Side-chain replacements in a minibinder for a CopG family protein

The target was a ribbon-helix-helix protein of the CopG family, from Bacillota.

Target sequence: MKRIQFYPSEELAIILETDAKKKGVSVSAFVTDLLNEHYGFSKKNIPNLTQLTTIVLKEVEEYLTKTEAKIQFDLNDASETYRNIEMTNGKKPSTVRASIGRSFGSKIGKEPFSNVRLSKTNDGKQNLSVNNALLYEKFKNE

Starting binder sequence: QDEDEDEDEDEEERAFEFFVDNYDNPEFRRQFRRNPRLQRKYKRIFLRAGEDFDFFVKQLLKQ

Computed backbone of the complex, before any changes:
């Protein structure tokens, strides 16, 4: 993987930052998806990372509306789409799942996930789910 | 009070991608096995990404 840098105009930078944030992804991921589509590297009817992230985050929102306070969950519990993304790509860790996990983790405590926090043990250590993933909890009802 | 968080997230993304790119690399495996500081770094990166660190490290060190 190679790093490419470019210097957008201030107006373009604002638009990219706004649109990426709206989709729930980094600017880098958003631009990469746009360029892959432009050059024909995206597959028809297969969602890219930006689309997958948006879908997963919406599924988590819906899950939370159905979930009572104090219920603990990981992303596999909250999103069928996330659950169906393979944990491995070949034998390697999936960068797609990792990117979505980082995106959700950066959004807890902020709208629309202001009612979500990391679950902790009584000793203040982070809880892990049965899937060895970070365990979150809904700490107040809407 | 700058946006340093974005640079930190980009660094973690690059580190995760480096791990993936070198998952099959015997030299990386050897260095990772013998470097507890590197293991702790990637444990934090995996947890923040919601990935199963123990599963992938077990597989890495088996090969």

All structures here were predicted, and every statement about binding was computed from them rather than measured.

The first trial made the replacements E17F and V20D in the binder's first helix, and the variant was predicted to bind worse than the starting design. E17 had rested against target M1, and V20 against target K92, P93 and T95. The variant could not be placed reliably, so its contacts were unknown. A charged aspartate may have been ill suited to valine's sheltered site, but the two effects could not be separated. The starting design remained the current lead.

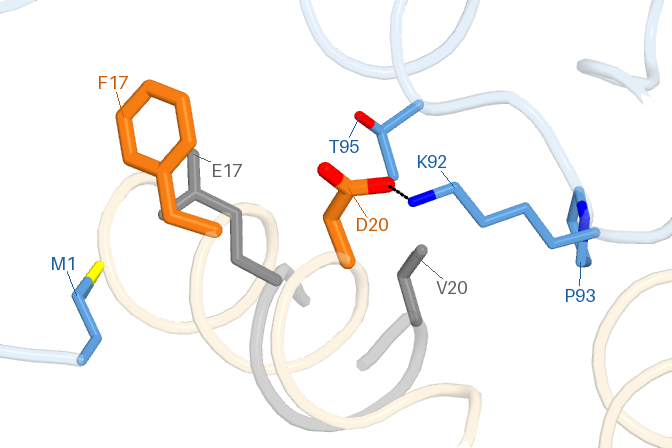
V20D and E17F, with old side chains in gray, new ones in orange, and target M1, K92, P93 and T95 in blue. Here and below, any dashes link polar atoms that lie close in one sampled model; the text follows the consensus of the predictions, so the two can differ.

The second trial combined R14A, A49E and E51R, and predicted affinity fell sharply. Binder R14 had been near the like charge of target R3. A49, in the binder's third helix, and E51, in the following loop, had both lain against target A98, with E51 hydrogen bonding to its backbone. No dependable arrangement emerged for the variant. Any relief of repulsion was perhaps outweighed by placing larger charged groups beside target A98.

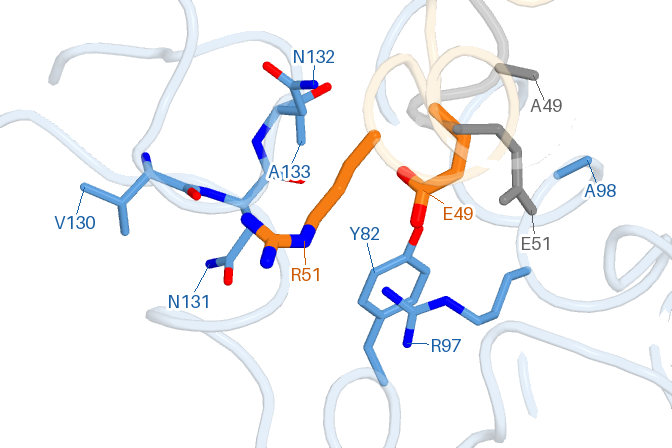
E51R and A49E, with the variant superimposed on the earlier design's pose, near target Y82, R97, A98 and N132.

The third trial tested E51M alone, and the design was predicted to bind far better. Methionine gave up the hydrogen bond to target A98 but stayed against that residue and also reached target P93 and R97. A flexible, nonpolar chain can fit against proline, alanine and the hydrocarbon part of arginine without the cost of burying a charge, which probably explained the gain. This variant became the current lead.

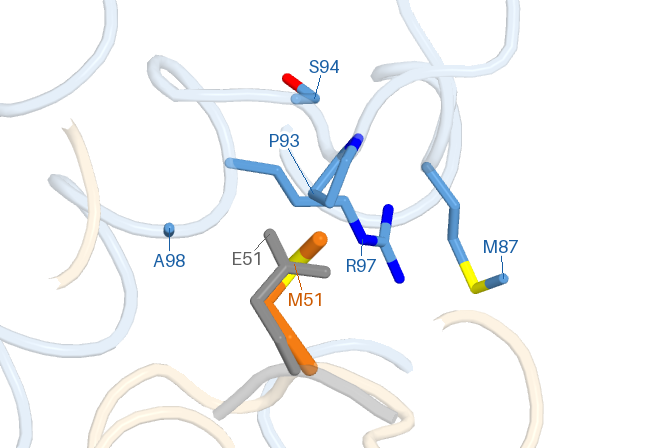
E51M beside target M87, P93, S94, R97 and A98.

With G50N and F56I in the fourth trial, predicted affinity dropped steeply. In the binder's loop, G50 had only grazed target Y82 and A133, whereas asparagine met target L75 and hydrogen bonded to Y82 and the L134 backbone. In the fourth helix, isoleucine kept the phenylalanine's contacts with target M87 and P93 but lost T88 and K92. Binder Y23 also slipped off target P93, and binder D24 lost its salt bridge to target K92. The lost packing may have outweighed the new bonds, and the variant was discarded.

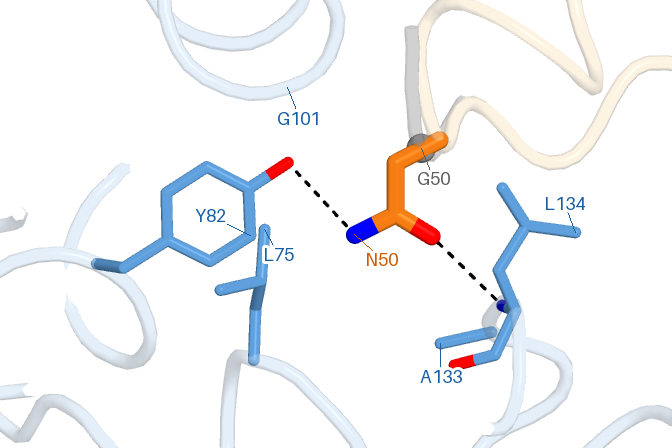
G50N among target L75, Y82, G101, A133 and L134.

The fifth trial paired A49S with G50N, and predicted affinity rose. Serine stayed against target A98 and added contact and a hydrogen bond with target R102. Asparagine again bonded to target Y82 and the backbone of L134, and also leaned on L134. Both small polar groups thus found partners, although neither could be credited alone. The result also pointed to F56I as the likelier cause of the previous loss. A49S and G50N joined E51M in the current lead.

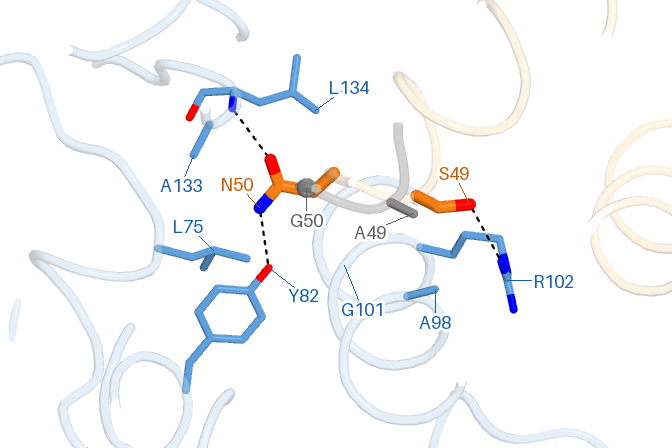
A49S and G50N with target Y82, A98, R102 and L134.

D6Y, N50E and D52Y made up the sixth trial, which gave a design predicted to bind much worse. Binder D6 had no consistent partner, but N50 had bonded to target Y82 and L134, and D52 to target N132. The variant's position on the target was uncertain. Glutamate lacks asparagine's hydrogen bond donor and tyrosine is much bulkier than aspartate, so disruption of the loop's polar contacts was a plausible cause.

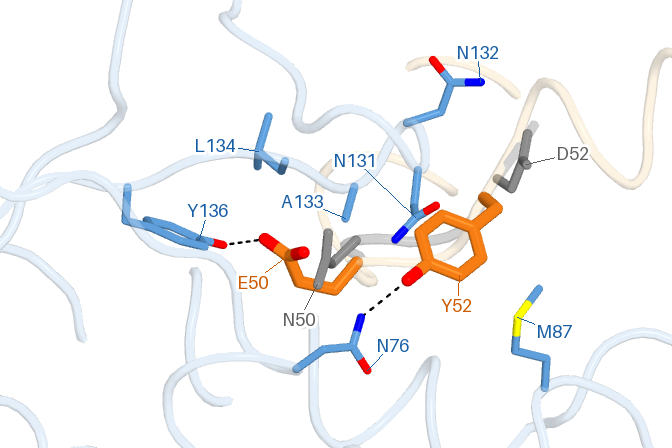
N50E and D52Y near target N131, N132, A133 and L134.

In the seventh trial, F53Y left predicted affinity about the same. Neither ring at this position in the fourth helix made lasting contact with the target, so the added hydroxyl apparently had little to act on. The current lead kept F53.

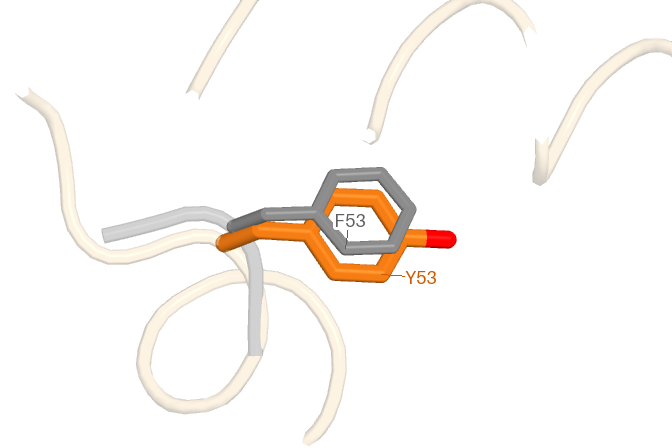
F53Y, with no target residue close enough to be drawn.

The eighth trial introduced R14E, and predicted binding was essentially unchanged. In the current lead, R14 had no stable target contact, while glutamate formed a salt bridge with target R3. Exposed salt bridges often gain little over the interactions each charge already has with water, which may have been the case here. The replacement was not retained.

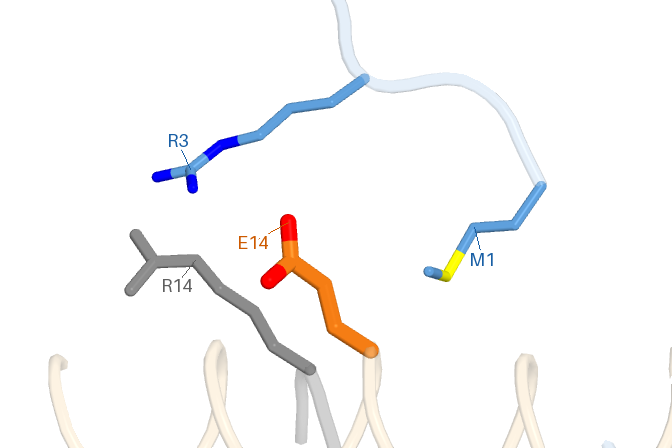
R14E beside target M1 and R3.

The ninth trial brought together E12A, E17D and F55Y, and the variant was predicted to bind better. Neither glutamate had been in regular contact with the target in the current lead. Now A12 brushed target R102, and the shorter D17 settled against target M1. Binder position 55 traded packing against target M87 for a glancing contact with T88, and binder F56 lost contact with target K92. These modest shifts did not clearly explain the gain. All three replacements passed into the current lead.

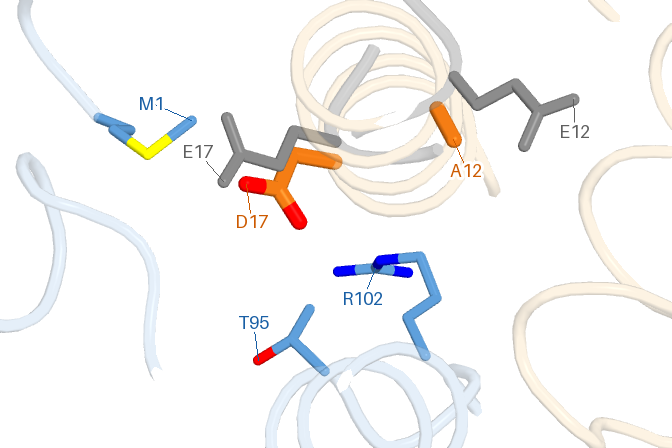
E17D and E12A with target M1, T95 and R102.

The tenth trial, with D21I, D24M and S49W, produced a large fall in predicted affinity. Both aspartates had only skimmed the target, whereas S49 had fitted against target A98 and bonded to R102. No trustworthy complex was obtained. Tryptophan may have been too large for a site that had accepted alanine and serine, though the other replacements could have contributed.

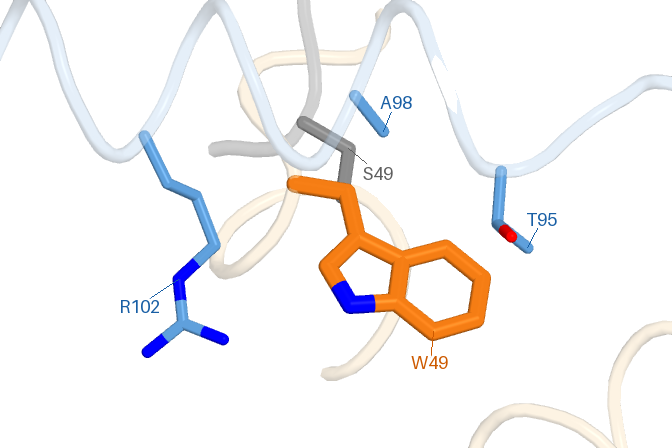
S49W near target T95, A98 and R102.

The eleventh trial made the single replacement F16I, and the design was predicted to bind far worse. From the first helix, phenylalanine had spanned target P93, T95 and A98. Isoleucine still met T95 and A98 but no longer reached P93. Aromatic faces stack well against proline rings, and the shorter, branched side chain probably could not supply that fit.

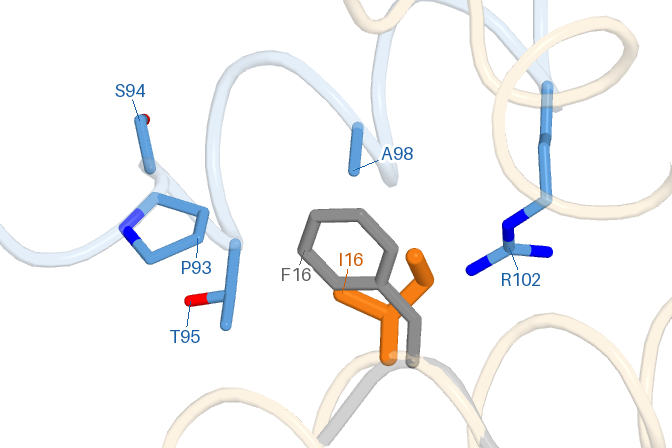
F16I facing target P93, S94, T95, A98 and R102.

When the twelfth trial combined F16I with D21Q, predicted affinity again fell far below that of the current lead. I16 made only faint contact with target T95, A98 and R102, and Q21 lost the aspartate's slight contact with target M1 and K92. Binder V20 also came away from target T95. Given the preceding trial, removal of the aromatic ring was probably enough to account for a large loss.

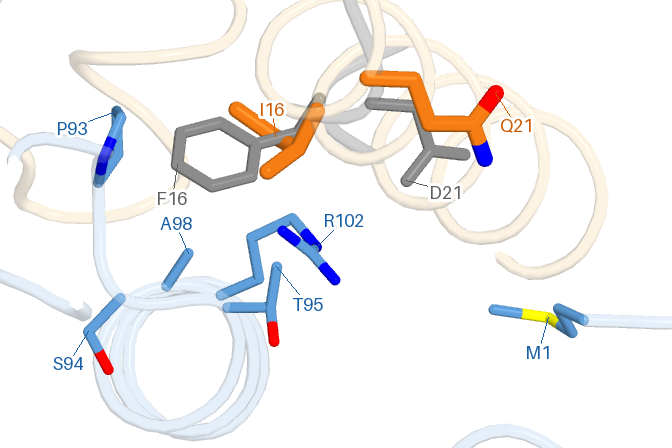
F16I and D21Q with target M1, P93, T95, A98 and R102.

E13N, the only replacement in the thirteenth trial, lowered predicted affinity greatly. In the current lead, this first-helix glutamate hydrogen bonded to target S26. The shorter, neutral asparagine lost that bond and merely brushed target S26, S99 and R102. New links from binder D2 to target K21 and from binder E9 to target S103 did not compensate. Glutamate's reach, its charge or both seemed to matter.

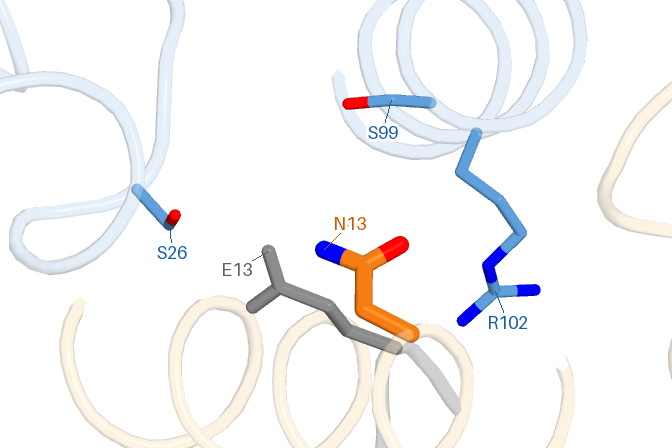
E13N beside target S26, S99 and R102.

The fourteenth trial carried V20L, D24N and D52G, and was predicted to bind much worse. V20 had nestled against target K92, P93 and T95, D24 had lightly met target K92, and D52 had bonded to target N132. The variant had no reliable placement. Leucine might have crowded valine's site, and glycine removed a bonding side chain while probably loosening the loop, but no single cause was isolated.

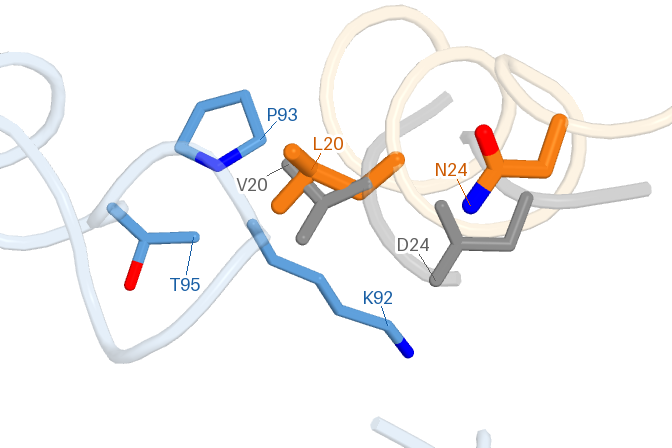
V20L and D24N near target K92, P93 and T95.

In the fifteenth trial, S49A, N50G and M51E restored three starting residues, and predicted affinity fell heavily. The hydrogen bonds from this stretch to target R102, Y82 and L134 disappeared. Glutamate regained its bond to the backbone of target A98 but lacked methionine's contacts with P93 and R97. The reversal supported the earlier evidence for this part of the binder.

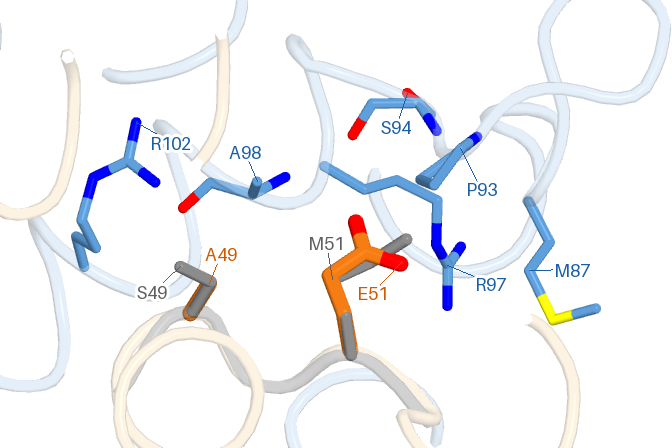
M51E and S49A with target P93, R97, A98 and R102.

The sixteenth trial tested M51Y, and the variant was predicted to bind far worse. Tyrosine kept the contacts with target P93, R97 and A98, added M87, and hydrogen bonded to the backbones of M87 and S94. Binder F56, however, lost its contact with target M87. The contacts alone did not explain so large a fall. The rigid ring may have displaced its neighbor, or its hydroxyl may have been costly to bury.

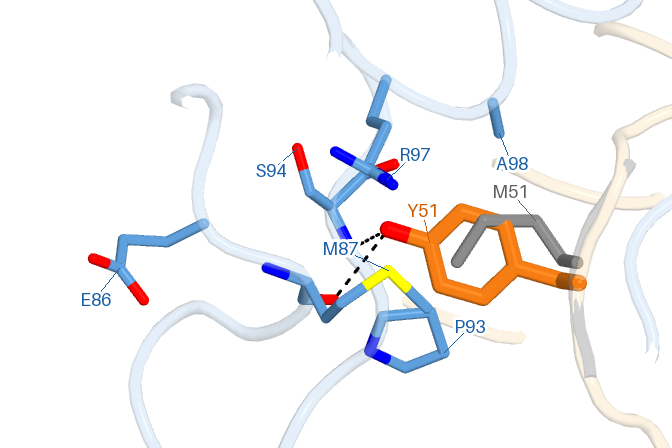
M51Y among target M87, P93, S94, R97 and A98.

E13V, F46W and F56Y followed in the seventeenth trial, with a steep decline in predicted affinity. E13 had bonded to target S26, F46 had lain against target P93, and F56 had covered target M87, T88 and P93. The variant could not be positioned with confidence. Valine cannot make glutamate's hydrogen bond, and the enlarged rings may have overfilled the space around target P93.

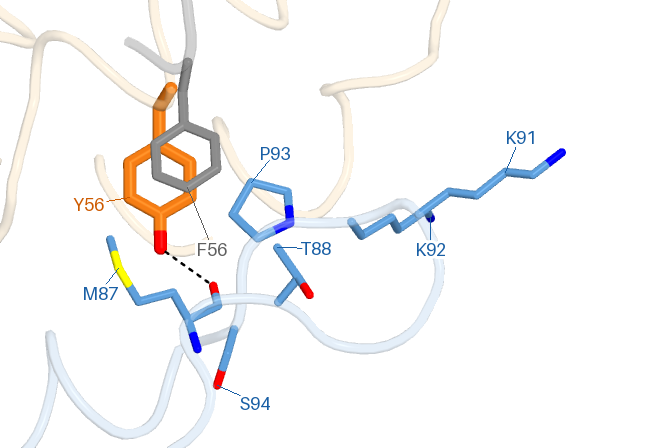
F56Y near target M87, T88, K92 and P93.

The eighteenth trial joined E9T with E13D, and the design was predicted to bind much worse. Binder position 9 stayed peripheral, adding light contacts with target S26 and R102 to that with S106. D13 kept the hydrogen bond to target S26 and gained a salt bridge with R102, so the contacts offered no explanation. Together with E13N, the result suggested that length mattered at position 13, although E9T could not be excluded.

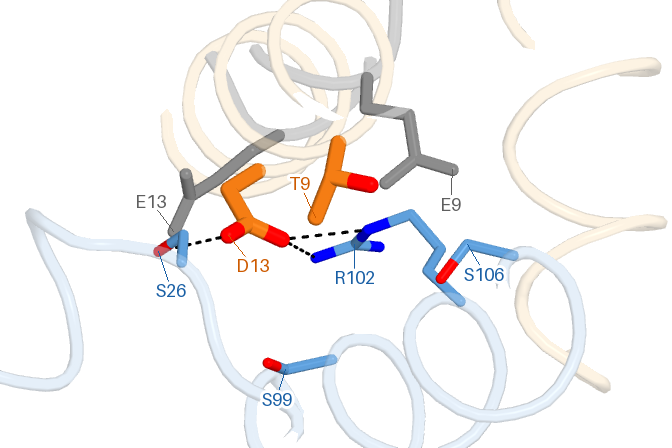
E13D and E9T beside target S26, S99, R102 and S106.

The best design overall came from the ninth trial and carried E12A, E17D, A49S, N at position 50 (G50N), E51M and F55Y. It was predicted to bind far better than the starting design, and its interface was modelled with confidence.

Final binder sequence: QDEDEDEDEDEAERAFDFFVDNYDNPEFRRQFRRNPRLQRKYKRIFLRSNMDFDYFVKQLLKQ

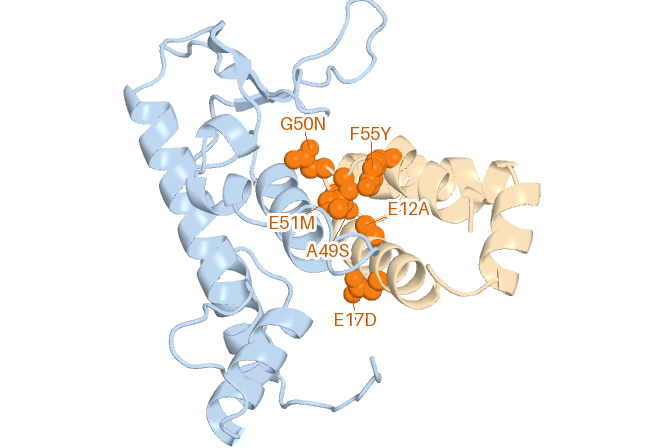
The final complex, with the target in pale blue, the binder in pale orange, and side chains that differ from the start as orange spheres.

The predictions favored a binder that surrounded target P93 with nonpolar and aromatic side chains, supplied by F16, F19, V20, Y23, F46, M51 and F56. Single replacements gave the clearest support for phenylalanine at binder position 16, flexible methionine at 51, and glutamate at 13, reaching target S26. Evidence from combined replacements favored small polar residues beside this cluster, with binder S49 bonding to target R102, binder N50 to target Y82 and the L134 backbone, and binder D52 to target N132.

The predictions disfavored isoleucine at binder position 16, glutamate or tyrosine at 51, and shorter side chains at 13. Less certainly, they argued against bulk at 49 and against disturbing binder V20, F46, D52 or F56, while the replacements tested alone at 14 and 53 made little difference. Extra hydrogen bonds or salt bridges did not guarantee higher predicted affinity, and the favored designs gained them while preserving the packing around target P93.